# Mutating a minibinder against a DUF2591 protein

A histidine sits on one of the target's helices, beside a phenylalanine and a methionine, with charged residues around them. This patch belongs to a DUF2591 domain-containing protein, and an 81-residue minibinder was designed against it. All structures and binding changes here were computed, with none measured at the bench.

Target sequence: MTKIKTSELTGKALDWAVAVALGHEVKVRGWQDITDTLDPVEDAEMIAFHRERKTVRVSARQLPGSGMWPNPKYSTDWAQGGPIIEREEIGFFQKKDEGYCQAAKPGAEFVRRGPTPLIAAMRCFVASKLGDEVDVPEELL

Starting binder: SEALRKLVEQIMHALGIDLEDVDEILENIIELDEDDQVDYIANNWAPGPDDEEDNEDNREIIRAYLQSTRGKKALAEEAAQ

The two are predicted to dock like this:
Amino acid sequence: MTKIKTSELTGKALDWAVAVALGHEVKVRGWQDITDTLDPVEDAEMIAFHRERKTVRVSARQLPGSGMWPNPKYSTDWAQGGPIIEREEIGFFQKKDEGYCQAAKPGAEFVRRGPTPLIAAMRCFVASKLGDEVDVPEELL
Amino acid sequence: SEALRKLVEQIMHALGIDLEDVDEILENIIELDEDDQVDYIANNWAPGPDDEEDNEDNREIIRAYLQSTRGKKALAEEAAQ
Repeated sequence: MTKIKTSELTGKALDWAVAVALGHEVKVRGWQDITDTLDPVEDAEMIAFHRERKTVRVSARQLPGSGMWPNPKYSTDWAQGGPIIEREEIGFFQKKDEGYCQAAKPGAEFVRRGPTPLIAAMRCFVASKLGDEVDVPEELL
Repeated sequence: SEALRKLVEQIMHALGIDLEDVDEILENIIELDEDDQVDYIANNWAPGPDDEEDNEDNREIIRAYLQSTRGKKALAEEAAQ
């Protein structure tokens, strides 16, 4: 676990943090977790494959007992992030000549910036639920 | 065969899915070539929303397993039956 400022979260780390903030059950499987089940002799090629590419999988489960662990994509998929923006009443604007988007909850609370509206809004959401810093699994960094 | 079953279980685990039973996957890939095997697994069994970036990563993983020494052996043993 590494402490990261919410204002700096991006990619898989940001999507992981959103899933945690939603209260989902979240699993992170790094390449070591994936390869622990492989035969060190017979599957040596696949162990090397995962080690070199640093394979990582993030799975989240909203409902208990589900066998499906879908990947969180809140910061890049409007279908996942848009409902959060609407439910949390997050507003945003774009300043294209300054190269950023800014998001906040009502009353200018939890102000966060990002390169896209979705990233800014998801940072804002995470800050509102988890605070200004989040402990993130190192596999996601 | 048991070898092919193990291969498919390894693929699904690497994709982040622990299935109770892989029989349906086995039945559908036996007669397919590698490209169609990758497409079938990626499109019907891989996790998360299907977008090009995530689908490509899943496909690279699936193909690597199919092309591995274990994968080639398992598929060859199945074809010999």

Initially, the binder's fourth helix lay against target Met46, Phe49 and His50, its acidic residues reaching target Arg53, Arg57 and Lys73. Its first helix touched target Ile34 and Leu38.

Each round mutated the parent sequence, the best binder so far, and was compared with it. Mutations were carried forward only when predicted binding improved.

## Round 1

Asp54 to Asn, in the fourth helix, came with Arg70 to Ala, in the fifth. Asp54 had formed a salt bridge with target Lys73, and Arg70 with target Glu42 and Asp43. Predicted binding was essentially unchanged. Both residues lost their bridges, but Asn54 hydrogen-bonded to target Asn71 and binder Asp51 picked up Lys73, perhaps compensating.

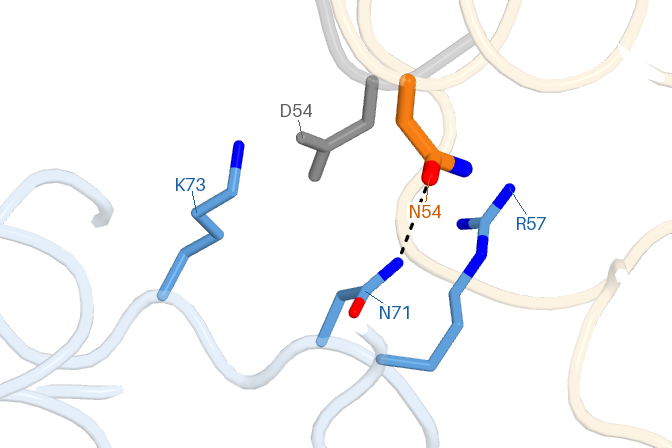
Asp54 to Asn near target Arg57, Asn71 and Lys73, with the old side chain gray, the new one orange and target residues blue. The close-ups each come from a single predicted structure, whose polar contacts are dashed; the discussion ignores those that don't recur across predictions.

## Round 2

Glu52 to Pro changed a fourth-helix residue with no lasting target contact. The variant was predicted to bind better and became the parent sequence. Proline made no steady contact either, but binder Asp54 gained target Asn71, and binder Ile61 packed against target His50. Proline restricts the backbone and may have steadied the helix's start.

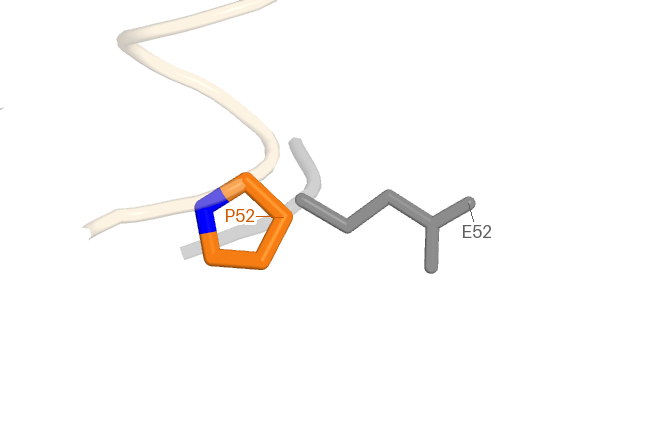
Glu52 to Pro, with no target residue close enough to draw.

## Round 3

Leu19 to Gln altered a loop residue without steady target contact, while Thr69 to Ser altered a fifth-helix residue hydrogen-bonded to target Glu45. Together they were expected to help, and both were kept. Ser69 preserved the bonds and Gln19 found no partner, so the contacts explain neither the gain nor which mutation supplied it.

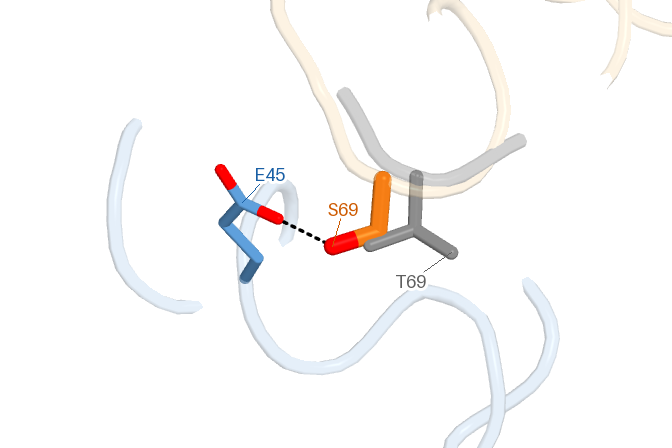
Thr69 to Ser beside target Glu45.

## Round 4

Leu15 to Arg, in the first helix, accompanied Glu60 to Asp, in the fourth. Leu15 had grazed target Arg29 and Arg57, and Glu60 had bridged to target Arg53. The pair was predicted to bind far worse, and no reliable arrangement emerged. Repulsion between arginines or the shorter acid's reach could be responsible.

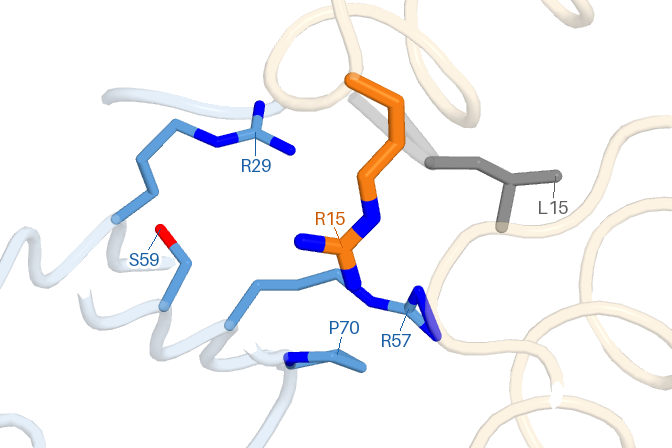
Leu15 to Arg near target Arg29, Arg57, Ser59 and Pro70.

## Round 5

Gly48 to Leu replaced a loop residue that skimmed target Pro70. Tyr65 to Val removed a ring that packed against target Met46 and His50 and hydrogen-bonded to the latter. These mutations were expected to hurt badly, leaving the binder's placement uncertain. Valine lacks tyrosine's reach and hydroxyl, though the loop may also have needed glycine's flexibility.

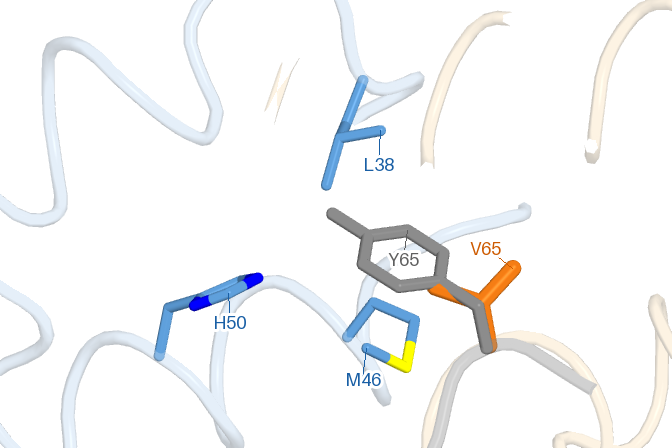
Tyr65 to Val near target Leu38, Met46 and His50.

## Round 6

Leu15 to Ala shortened the side chain near target Arg29 and Arg57, and Ser68 to Gly removed one resting on target Met46. Predicted binding hardly moved. Ala15 only brushed Arg29, and Gly68 only brushed target Glu45, suggesting that neither original side chain contributed much.

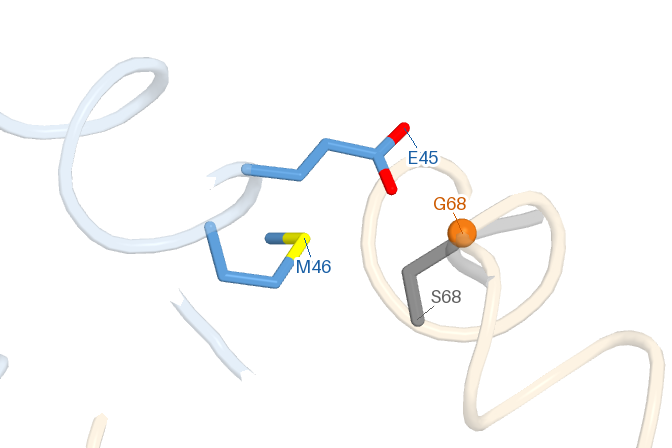
Ser68 to Gly near target Glu45 and Met46.

## Round 7

Ala14 to Thr enlarged a first-helix residue whose backbone hydrogen-bonded to target Arg29. The variant was predicted to bind about as well. Threonine kept that bond and packed against target Ile34, while binder Tyr65 lost its packing on target His50, possibly an even trade.

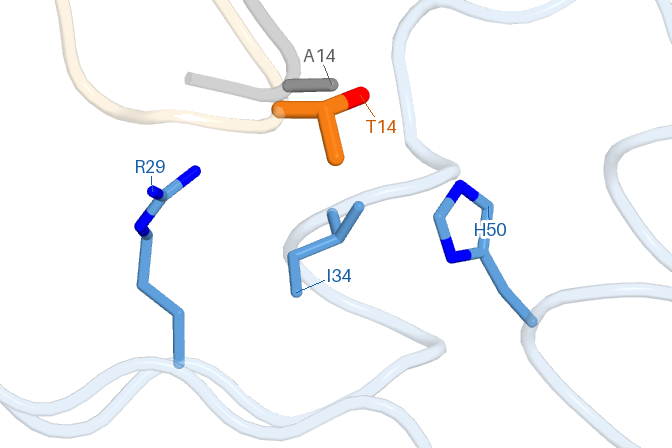
Ala14 to Thr among target Arg29, Ile34 and His50.

## Round 8

Asp51 to Ala changed a loop residue lying against target Lys73, and Ile61 to Glu changed one packed on target His50. Much worse binding was predicted. Glu61 packed against target Phe49 and His50 and bridged to target Arg57, but Ala51 left Lys73, and binder Asp54 lost its hold on Asn71 and Lys73. Either that loss or partly burying a charge could have outweighed the new bridge.

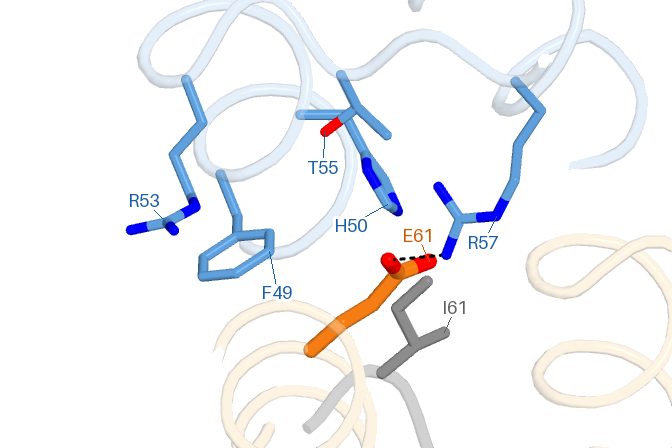
Ile61 to Glu among target Phe49, His50, Arg53 and Arg57.

## Round 9

Ala14 to Leu, at the backbone bond to target Arg29, was combined with Asp51 to Arg, beside target Lys73. The combination was expected to hurt greatly. The binder shifted: Leu14 met target Ile34 and Arg57, Arg51 left Lys73, and binder Gln10 lost target Leu38 and Asp43. Crowding by leucine and repulsion from the lysine are both plausible causes.

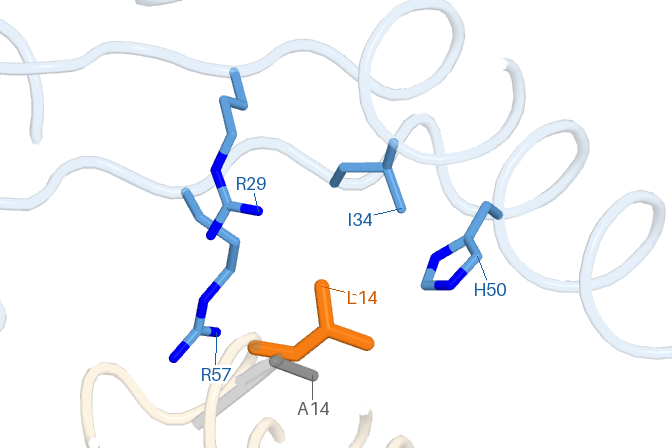
Ala14 to Leu near target Arg29, Ile34, His50 and Arg57.

## Round 10

Asp54 to Glu lengthened the acid that engaged target Asn71 and Lys73. It was predicted to bind worse. Glu54 retained Asn71 but lost the salt bridge. Since similarly sized asparagine had been tolerated in round 1, fit may matter here more than charge alone.

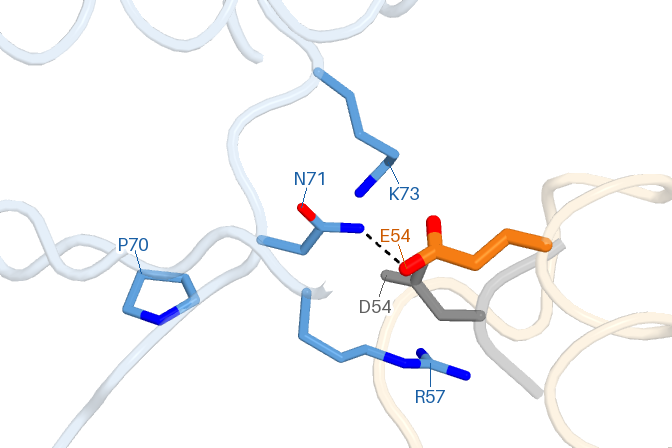
Asp54 to Glu near target Pro70, Asn71 and Lys73.

## Round 11

Ala14 to Asp, at the bond to target Arg29, came with Tyr65 to Met, at the contact with target Met46 and His50. The variant was predicted to bind much worse. Met65 kept only Met46, while Asp14 took up His50 and moved its backbone bond to target Arg57. The acid may have been a poor substitute for the ring, though neither mutation was tested alone.

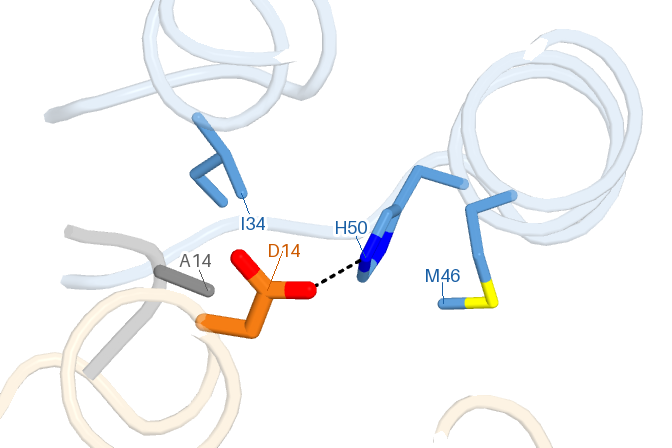
Ala14 to Asp near target Ile34, Met46 and His50.

## Round 12

Ala14 to Tyr and Gly16 to Ala enlarged the residue bonded to target Arg29 and a loop residue grazing it. They were expected to hurt severely. Tyr14 touched target Ile34, His50, Thr55 and Arg57, but binder Asp57 lost its bridge to Arg57, and binder Ile61 slipped from His50 to Phe49. The ring may have displaced better partners, or alanine may have strained the loop.

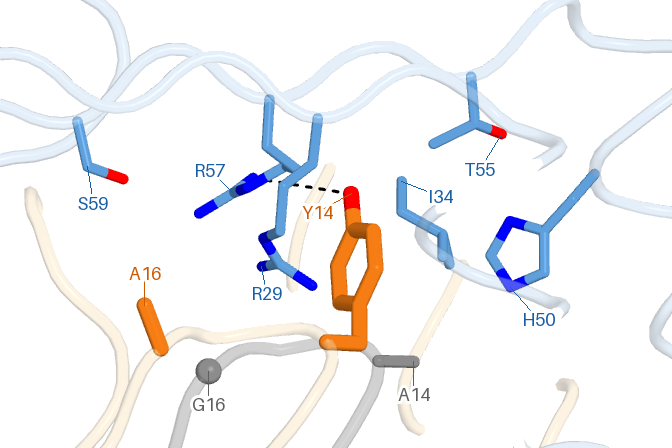
Ala14 to Tyr and Gly16 to Ala near target Arg29, Ile34, His50 and Arg57.

## Round 13

Gln10 to Asn shortened a first-helix residue that packed on target Leu38 and hydrogen-bonded to target Asp43. The prediction stayed about level. Asn10 kept the packing without the bond, which was therefore probably dispensable.

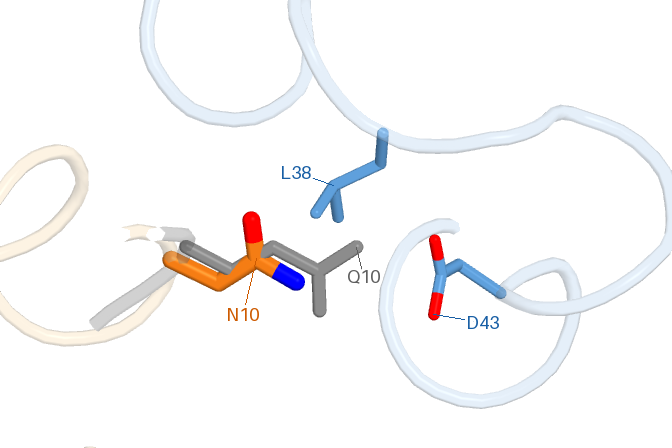
Gln10 to Asn beside target Leu38 and Asp43.

## Round 14

Ala64 to Gly removed a fourth-helix methyl group resting on target Met46 and Phe49. Little change in binding was predicted. Glycine scarcely reached either, so this small hydrophobic contact seemed to matter little.

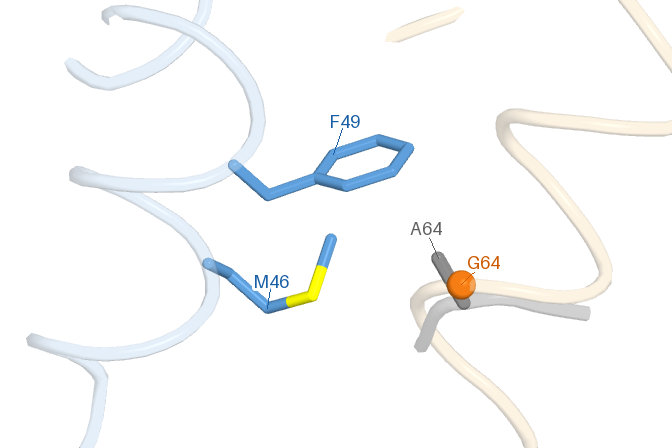
Ala64 to Gly beside target Met46 and Phe49.

## Round 15

Asp51 to Met replaced the loop acid against target Lys73. This mutation was expected to hurt. Methionine made no lasting contact, and binder Asp54 lost its bridge to Lys73. Asp51 may help hold that lysine in place, consistent with rounds 8 and 9.

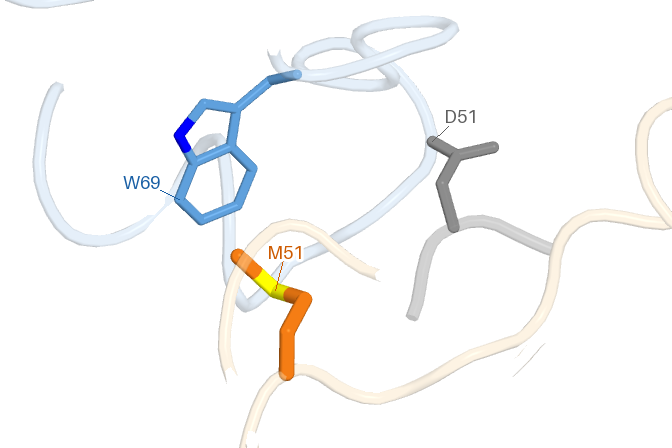
Asp51 to Met near target Trp69.

## Round 16

Asp57 to Leu removed the fourth-helix acid bridging target Arg53 and Arg57. Worse binding was predicted. Leucine merely grazed Arg57, and binder His13 and Ala14 lost hydrogen bonds to the target. New contacts from binder Asp18 and Glu60 apparently could not replace a negative charge between the arginines.

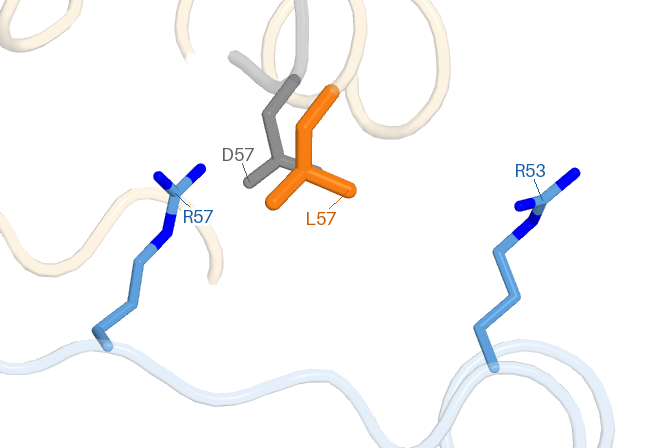
Asp57 to Leu beside target Arg53 and Arg57.

## Round 17

Glu31 to Ser changed a loop residue without steady target contact, and Asp54 to Val changed the partner of target Asn71 and Lys73. The pair was predicted to bind worse. Ser31 stayed unengaged and Val54 only packed on Asn71, making the lost polar bonds the likelier cause.

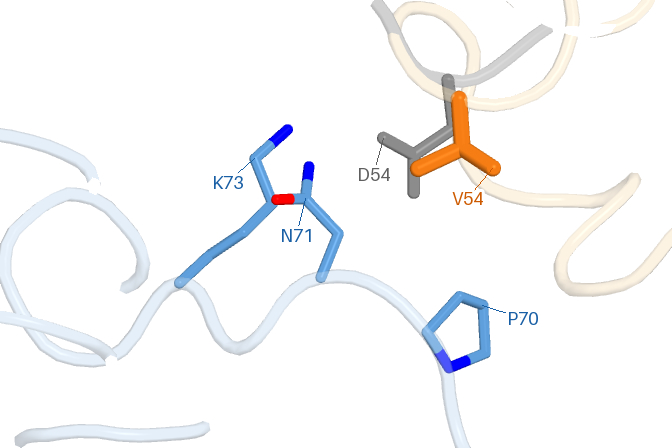
Asp54 to Val near target Pro70, Asn71 and Lys73.

## Round 18

Glu53 to Trp and Asp54 to Ser replaced neighboring acids that both bridged to target Lys73. The changes were expected to hurt. Trp53 packed against the lysine, while Ser54 barely reached target Pro70 and Asn71. Packing probably could not make up for the polar contacts.

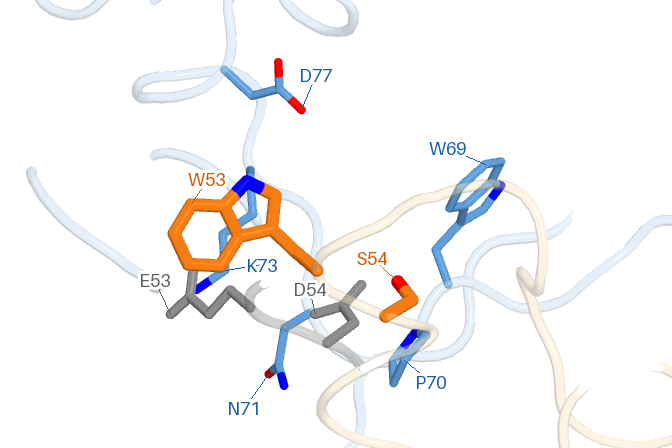
Glu53 to Trp and Asp54 to Ser near target Pro70, Asn71 and Lys73.

## Round 19

Gln10 to Asn, at target Leu38 and Asp43, was paired with Leu15 to Met, at the fringe of target Arg29 and Arg57. Predicted binding remained similar. Asn10 again kept only Leu38, and Met15 grazed the same arginines, suggesting that both positions tolerate conservative changes.

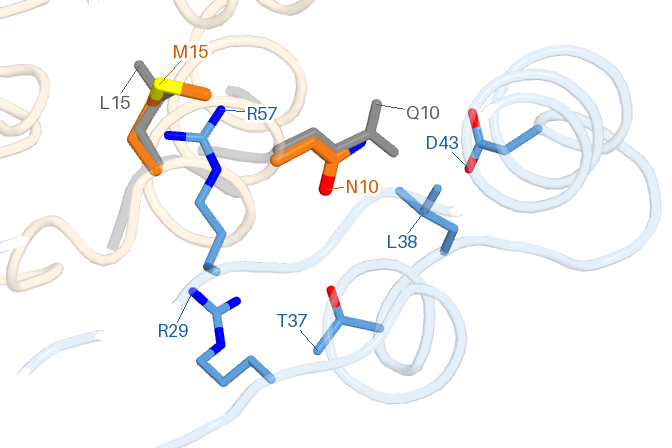
Gln10 to Asn and Leu15 to Met near target Arg29, Leu38, Asp43 and Arg57.

## The best design and what the target favors

The best design came from round 3 and carried Leu19 to Gln, Glu52 to Pro and Thr69 to Ser. It was predicted to bind far better than the start, with a confidently modelled interface.

Final binder: SEALRKLVEQIMHALGIDQEDVDEILENIIELDEDDQVDYIANNWAPGPDDPEDNEDNREIIRAYLQSSRGKKALAEEAAQ

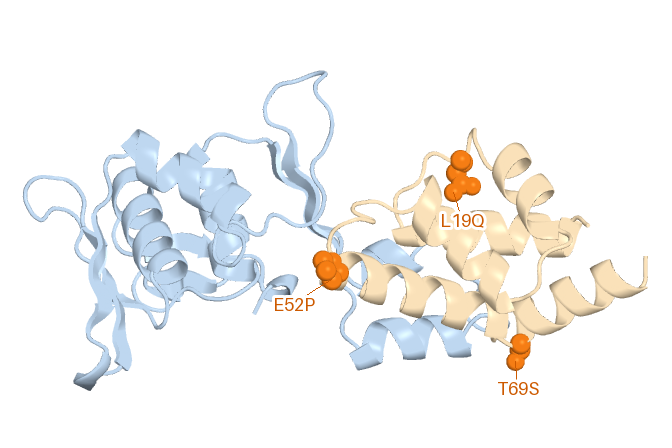
The final complex, with the target pale blue, the binder pale orange and side chains differing from the start as orange spheres.

The predictions favor acids facing the target's basic residues: binder Asp51 and Asp54 at Lys73, and Asp57 between Arg53 and Arg57, each supported by a single mutation. Binder Glu53 and Glu60 add bridges, and proline at 52 appears to help indirectly. On the target's Met46 and His50 patch, the favored arrangement has hydrophobic Ile61 and aromatic, hydrogen-bonding Tyr65, though that evidence comes from paired mutations.

Binder position 14 seems to suit a small, uncharged side chain, while 10, 15, 64 and 68 tolerated modest changes. The predictions argue against nonpolar replacements for the central acids and against lengthening Asp54. More tentatively, they disfavor bulk at 14 and positive charge beside the target's arginines or Lys73.